Antibody Fv variants against a staphylococcal HMA domain

The binder covered one face of an HMA domain-containing protein from Staphylococcus, made up mainly of a helix, the strands beside it and a connecting loop. All structures and binding outcomes described here were predicted by computer, and none came from an experiment.

Target sequence: MNFSEIRISELNTEEQANSLQHRLEKMIGVDEVIVELNDQLVKISFETPTNLNSIEKEIYDDGYKVLG

Starting antibody Fv: VH: EVQLVQSGAEVKKPGASVKVSCKASGYDISIDWTHWVRQAPGQGLEWIGGINTDIGKKKYRQKFQGRVTMTADTSTSTVYMELSSLRSEDTAVYYCARYYRFWRNGRTVPVIDVWGQGTLVTVSS VL: DVQVTQSPSSLSASVGDRVTITCRSSQSLESSPGIYALSWYLHKPGKAPQLLIYENTNLASGVPDRFSGSGSGTDFTLTISSLQPEDFATYYCMQNLTGSVTFGQGTKVEIK

Folding the sequences together gives this model.
Amino acid sequence: MNFSEIRISELNTEEQANSLQHRLEKMIGVDEVIVELNDQLVKISFETPTNLNSIEKEIYDDGYKVLG
Amino acid sequence: EVQLVQSGAEVKKPGASVKVSCKASGYDISIDWTHWVRQAPGQGLEWIGGINTDIGKKKYRQKFQGRVTMTADTSTSTVYMELSSLRSEDTAVYYCARYYRFWRNGRTVPVIDVWGQGTLVTVSS
Amino acid sequence: DVQVTQSPSSLSASVGDRVTITCRSSQSLESSPGIYALSWYLHKPGKAPQLLIYENTNLASGVPDRFSGSGSGTDFTLTISSLQPEDFATYYCMQNLTGSVTFGQGTKVEIK
């Protein structure tokens, strides 16, 4: 089980966060997704086949950018 | 009003299977995880697993892998838990429960907030 | 898996007593700064479990304020400031840091 905290841009509303959370939770290997809007932060636990690259791609595909 | 109503008590012989139902009212059971927890006589609460049909996932505690199957019928807002190869130590009250996420202070907060009334499953010769 | 262990396994108390129950986890339950993925439940025979406290310190709706949670990191305490007749029950801590949940073994609070 792997953990990552991913800071992203333009995540501002509960509706956006619920949509992103649902999108990430569908990924095979994703266990838990917690969104913190105030910090624009996604906390995610995951295992194979999901990896950090696939998570970040999904975030970009949903219209957000990963911050460094 | 959110409620979970479970099927009635069952008596089974060792080696049999049992299927317990959990019907939700007041919400769409497919949108949240439904968890199953049991309590054997004189024992504490033991998590079995959960199902979320909206994201197409199931999660079982390792102890129950291979013996438990969770399914859902979203048209009737009902979740099922089937436990096979029953033993006397599987005698317990089985609960379904909603694993609900709500917003508080800009973050999602997951809790188990609503429980079914419990289903007694007795496994005896 | 994250494990949680309660202490004591049982205790005897009288109405009006201050009761404390501890829960210790095998790893930190901090999900965000100052936020802990720990809940407390009350369970009476023949009834469904009842949520008392979530995220260590937040009272669930309808729960009296004689219940409180405290602690941090791996060590947590449920306090009942003045025990009432309806509080004789078994209490469980629960962790949900990742998506799998673990209950403590329970603490039975009995009338003295």
């Amino acid at each position: 089980m792997n953990f990552s905290e991913i800071r992203i841009s333009e995540l501002n509303t509960e509706e956006q966060a619920n949509s992103l959370q649902h999108r990430l939770e569908k990924m095979i290997g994703v266990d838990e997704v917690i969104v913190e809007l105030n910090d624009q932060l996604v906390k995610i636990s995951f295992e194979t086949p999901t990896n950090l690259n696939s998570i970040e791609k999904e975030i970009y595909d949903d219209g957000y950018k990963v911050l460094g | 009003e959110v409620q979970l109503v479970q099927s009635g008590a069952e008596v089974k012989k060792p080696g049999a299977s049992v299927k317990v139902s959990c019907k939700a009212s007041g919400y769409d059971i497919s949108i949240d995880w439904t968890h199953w927890v049991r309590q054997a006589p004189g024992q504490g609460l033991e998590w079995i697993g959960g199902i979320n049909t909206d994201i197409g996932k199931k999660k079982y505690r390792q102890k129950f892998q291979g013996r438990v199957t969770m399914t859902a019928d979203t048209s009737t807002s009902t979740v099922y838990m089937e436990l096979s190869s029953l033993r006397s130590e599987d005698t317990a009250v089985y609960y379904c429960a909603r694993y609900y996420r709500f917003w508080r202070n800009g973050r999602t907060v997951p809790v188990i907030d609503v429980w079914g009334q419990g289903t007694l499953v007795t496994v005896s010769s | 898996d994250v494990q949680v262990t309660q202490s004591p396994s049982s205790l005897s108390a009288s109405v009006g007593d201050r009761v404390t129950i501890t829960c210790r986890s095998s790893q930190s339950l901090e999900s965000s700064p100052g936020i802990y993925a720990l809940s407390w439940y009350l369970h009476k025979p023949g009834k469904a479990p009842q949520l008392l406290i979530y995220e260590n310190t937040n009272l669930a709706s309808g729960v009296p304020d004689r219940f409180s949670g405290s602690g941090s990191g791996t060590d947590f305490t449920l306090t009942i400031s003045s025990l009432q007749p309806e509080d004789f029950a078994t209490y469980y801590c629960m962790q949900n840091l990742t998506g799998s949940v673990t209950f403590g073994q329970g603490t039975k609070v009995e009338i003295k």

Binder residues are marked HC (heavy chain) or LC (light chain), and unmarked residues belong to the target. Numbering is sequential along each chain. Each design was made from, and compared with, the template, meaning the best design up to that point.

The first design changed HC asparagine 52 to arginine in CDR-H2, and the predicted effect was positive. The asparagine had made no consistent contact, whereas the longer, positively charged arginine formed a salt bridge with Glu25 on the target helix. That pairing probably explained the gain, and the substitution entered the template.

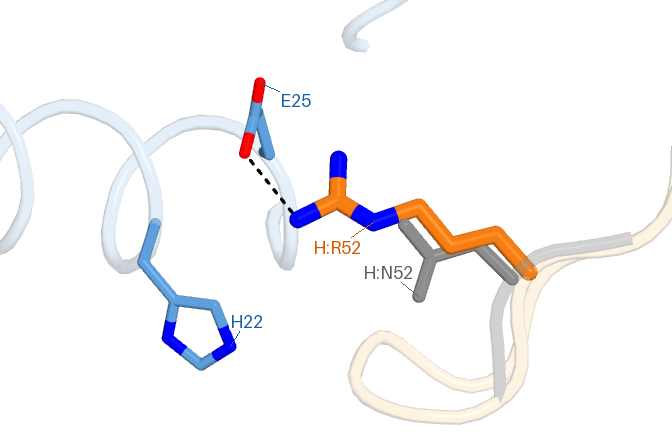
HC asparagine 52 (gray, old) to arginine (orange, new), with target His22 and Glu25 in blue. The close-ups each come from a single predicted structure, whose polar contacts are dashed; the text counts only contacts that most of the models share.

Changing HC lysine 59 to tyrosine, also in CDR-H2, was strongly disfavored by the calculation. The lysine had formed a salt bridge with Asp31, which a neutral ring cannot supply. The model could not place this variant on the target reliably, so the tyrosine's contacts remained unknown.

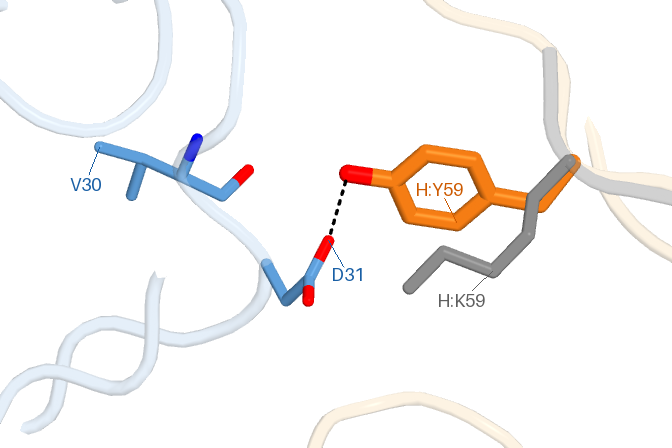
HC lysine 59 to tyrosine, with target Val30 and Asp31.

In CDR-H3, HC arginine 107 to glycine made the antibody less likely to bind, by the model. The arginine had rested against Glu36, while glycine only grazed Val35 and Glu36. HC Trp103 also lost its hydrogen bond to Asn18 and its contact with Val35, and HC Lys57 came away from Lys26. A more flexible loop may have unsettled the surrounding interface.

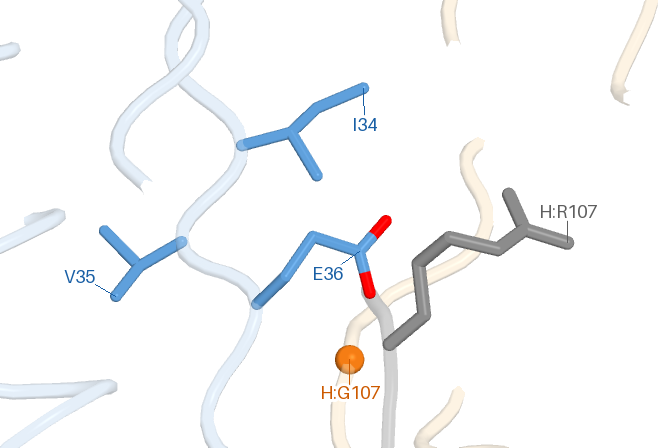
HC arginine 107 to glycine, with target Ile34, Val35 and Glu36.

The calculation favored LC valine 101 to lysine in CDR-L3. Valine had had no lasting contact with the target, but lysine reached Glu32 and formed a salt bridge. A long basic side chain apparently suited this acidic strand, and the substitution was carried forward.

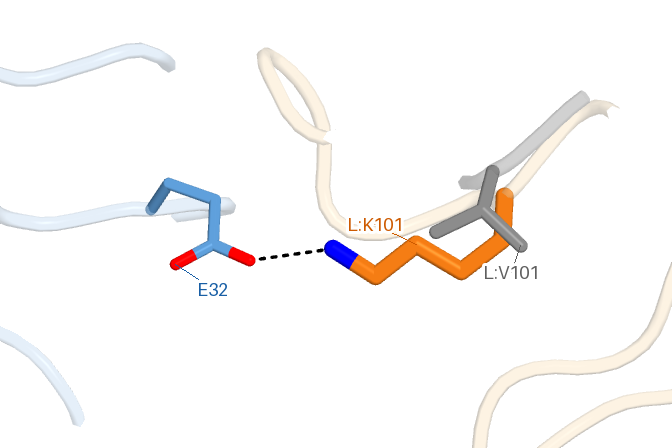
LC valine 101 to lysine, with target Glu32.

For HC proline 110 to lysine in CDR-H3, the predicted effect was strongly positive. Proline had lain against Ile34. Lysine instead formed salt bridges with both Glu25 and Glu32 and a hydrogen bond to the Val33 backbone, so one side chain engaged helix and strand together, the likely source of the gain. HC Thr108 took up the contact with Ile34, while LC Thr98 lost touch with Phe3. This design became the template.

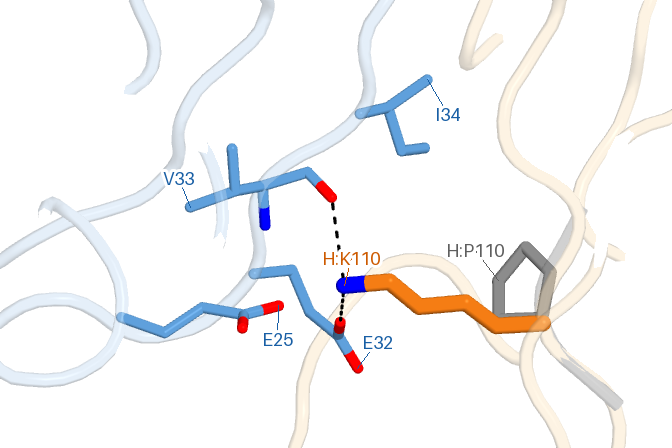
HC proline 110 to lysine, with target Glu25, Glu32, Val33 and Ile34.

With LC serine 32 changed to glutamine in CDR-L1, the antibody was much less likely to bind, by the model. Serine's hydrogen bond to Glu36 gave way to packing against Ile34 and Lys43. The longer amide seemed a poor replacement for a compact hydroxyl close to the target.

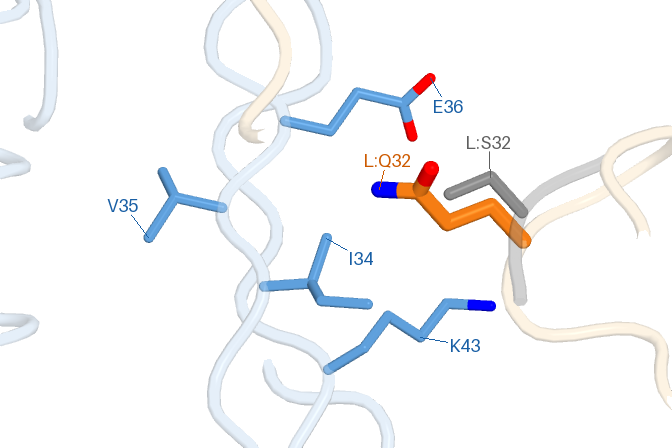
LC serine 32 to glutamine, with target Ile34, Val35, Glu36 and Lys43.

LC glycine 99 to arginine, in CDR-L3, had a strongly negative predicted effect. The glycine backbone had hydrogen bonded to Asp31, whereas arginine merely leaned on that residue without forming a salt bridge. Packing of HC Tyr99 against Glu32 and of LC Leu97 against Phe3 also disappeared. Positive charge near an acid apparently could not make up for these losses.

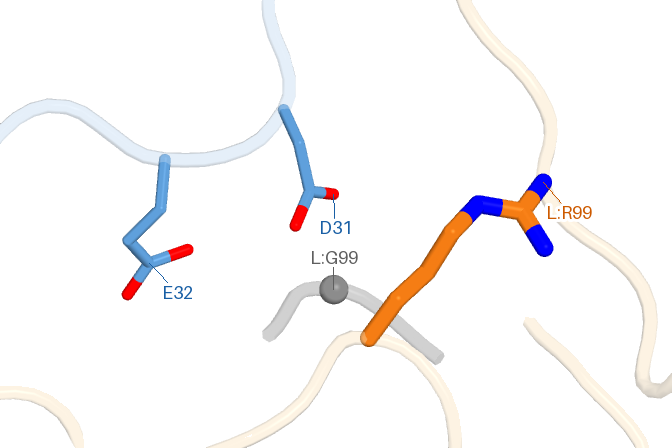
LC glycine 99 to arginine, with target Asp31 and Glu32.

The next design changed LC serine 32 to lysine and was heavily disfavored by the calculation. Lysine lay against Glu36 and replaced the serine's hydrogen bond with a salt bridge. These seemingly useful contacts did not explain the result, although the added bulk may have been costly.

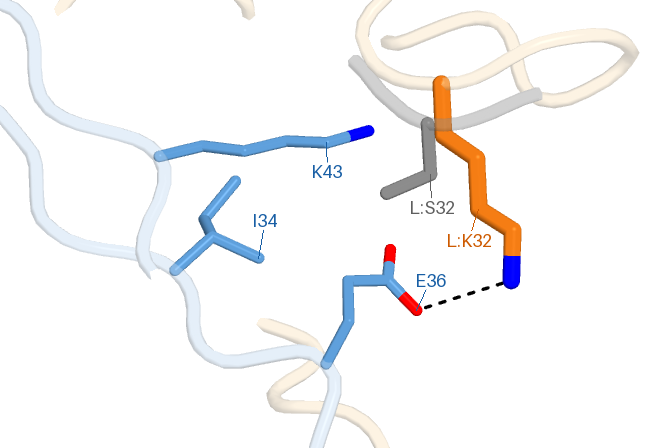
LC serine 32 to lysine, with target Ile34, Glu36 and Lys43.

Changing HC arginine 52 to aspartate left the design far less likely to bind, by the model. The salt bridge to Glu25 vanished, aspartate found no stable partner, and HC Ile55 lost contact with His22. A short acidic side chain was presumably repelled by the glutamate that arginine had attracted.

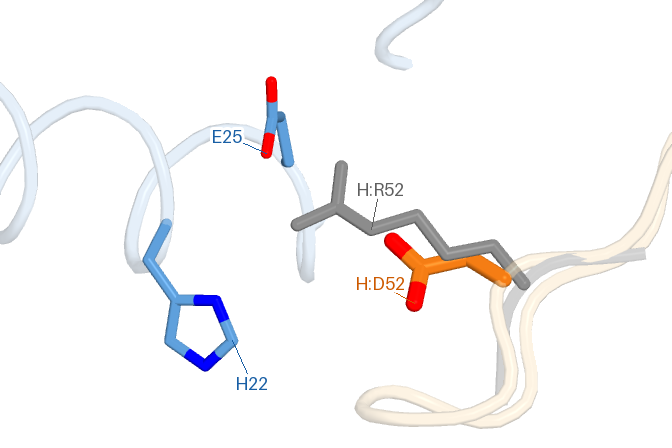
HC arginine 52 to aspartate, with target His22 and Glu25.

For HC lysine 110 to isoleucine, the predicted effect was negative. Isoleucine settled against Ile34, as proline had, and gave up both salt bridges and the bond to the Val33 backbone. LC Leu97 also parted from Phe3. Hydrophobic contact here appeared to be worth less than charge pairing.

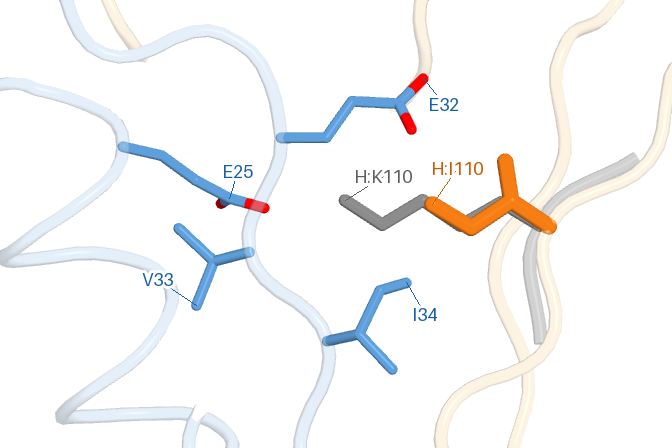
HC lysine 110 to isoleucine, with target Glu25, Glu32, Val33 and Ile34.

LC serine 32 to histidine was strongly disfavored by the calculation. The ring touched Ile34, Glu36 and Lys43 but lacked the hydrogen bond to Glu36. Together with glutamine and lysine, it suggested that this position needed a small side chain more than extra contact.

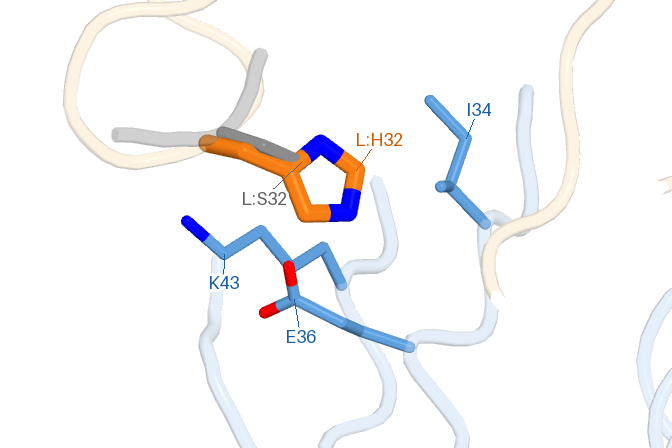
LC serine 32 to histidine, with target Ile34, Glu36 and Lys43.

At the neighboring CDR-L1 position, LC proline 33 to glutamate made binding much less likely, by the model. Proline had only brushed Glu36 and Lys43, and glutamate brushed Lys43 alone, so the contacts explained little. Lost loop rigidity or repulsion from Glu36 may have contributed.

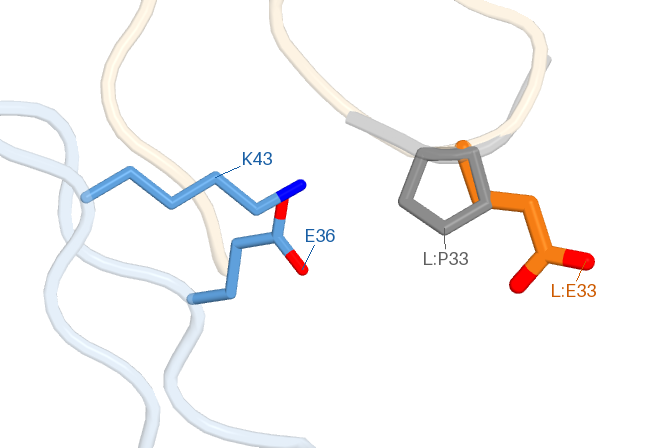
LC proline 33 to glutamate, with target Glu36 and Lys43.

LC glycine 99 to leucine had an essentially neutral predicted effect, and the template stayed as it was. Leucine preserved the backbone hydrogen bond to Asp31, and HC Lys59 gained a salt bridge with Glu47 without evident benefit. The contrast with arginine suggested that a side chain was tolerated here if the backbone bond survived.

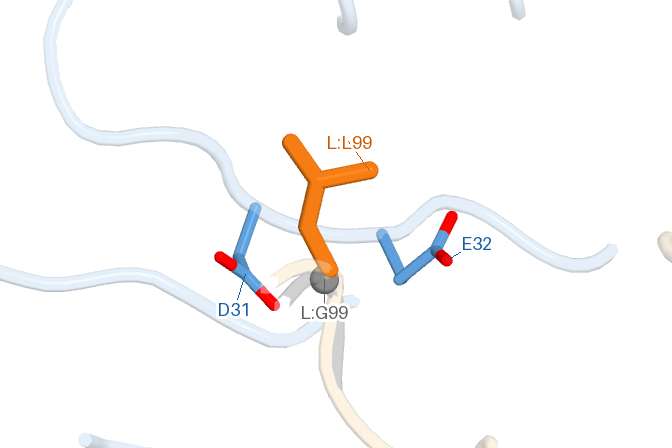
LC glycine 99 to leucine, with target Asp31 and Glu32.

After LC serine 31 was changed to asparagine in CDR-L1, the design was about as likely to bind as the template, by the model. Both residues hydrogen bonded to Lys43 through their own backbone, which probably made the side chain matter little. Serine was retained.

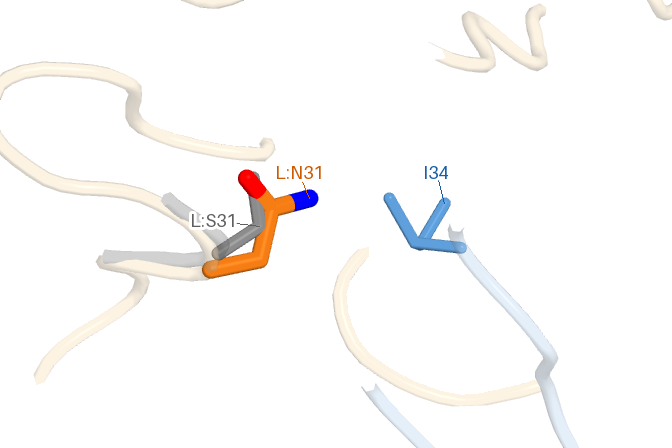
LC serine 31 to asparagine, with target Ile34.

HC tryptophan 103 to asparagine, in CDR-H3, had a large negative predicted effect. Tryptophan had spread across Glu14, Ala17, Asn18, Val35 and Leu37. Asparagine kept the hydrogen bond to Asn18 but packed only against Glu14. Although the HC Asn105 backbone gained a bond to Asn38, HC Thr108 lost its Ile34 contact and its backbone pairing with Val35, and HC Tyr99 no longer packed against Glu32. The broad ring seemed to anchor the loop.

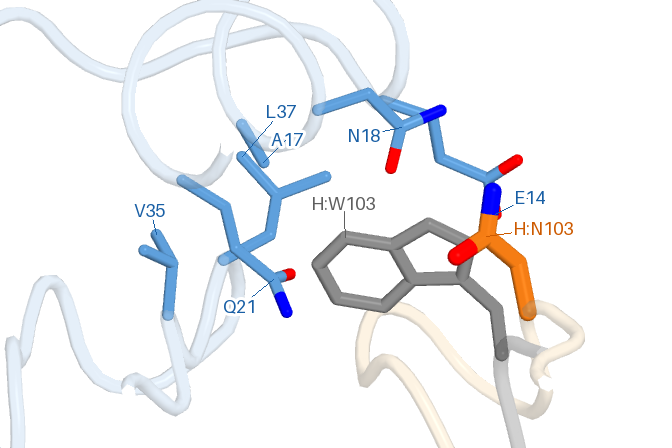
HC tryptophan 103 to asparagine, with target Glu14, Ala17, Asn18, Gln21, Val35 and Leu37.

The best design combined HC asparagine 52 to arginine, LC valine 101 to lysine and HC proline 110 to lysine. The calculation strongly favored it over the start, and its interface was predicted with confidence.

Final sequence: VH: EVQLVQSGAEVKKPGASVKVSCKASGYDISIDWTHWVRQAPGQGLEWIGGIRTDIGKKKYRQKFQGRVTMTADTSTSTVYMELSSLRSEDTAVYYCARYYRFWRNGRTVKVIDVWGQGTLVTVSS VL: DVQVTQSPSSLSASVGDRVTITCRSSQSLESSPGIYALSWYLHKPGKAPQLLIYENTNLASGVPDRFSGSGSGTDFTLTISSLQPEDFATYYCMQNLTGSKTFGQGTKVEIK

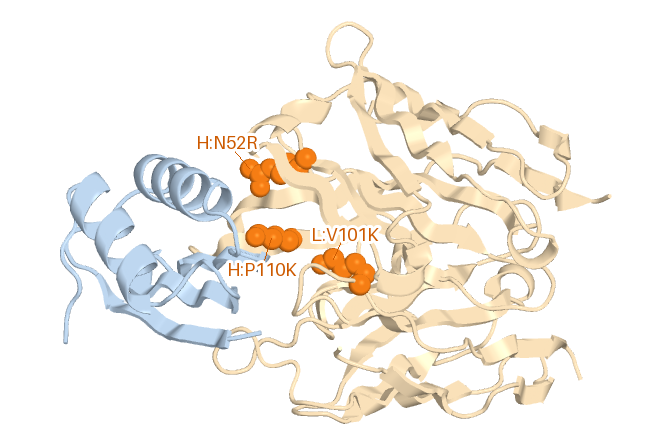
The final complex, with the target in pale blue, the binder in pale orange and side chains that differ from the start as orange spheres.

On this target, the predictions favored long basic side chains that reached the acidic patch: HC Arg52 and HC Arg101 at Glu25, LC Lys101 at Glu32, HC Lys110 at both, and HC Lys59 at Asp31. They also favored a large aromatic at HC 103, a small hydroxyl at LC 32 facing Glu36, and intact backbone bonds from HC Gly106 to Leu37, HC Thr108 to Val35 and LC Gly99 to Asp31. They disfavored acids at HC 52 and LC 33, glycine at HC 107, bulk at LC 32, and the uncharged replacements tried at HC 59 and HC 110. Added positive charge was favored only where it both fitted and paired with an acid, and not at LC 32 or LC 99.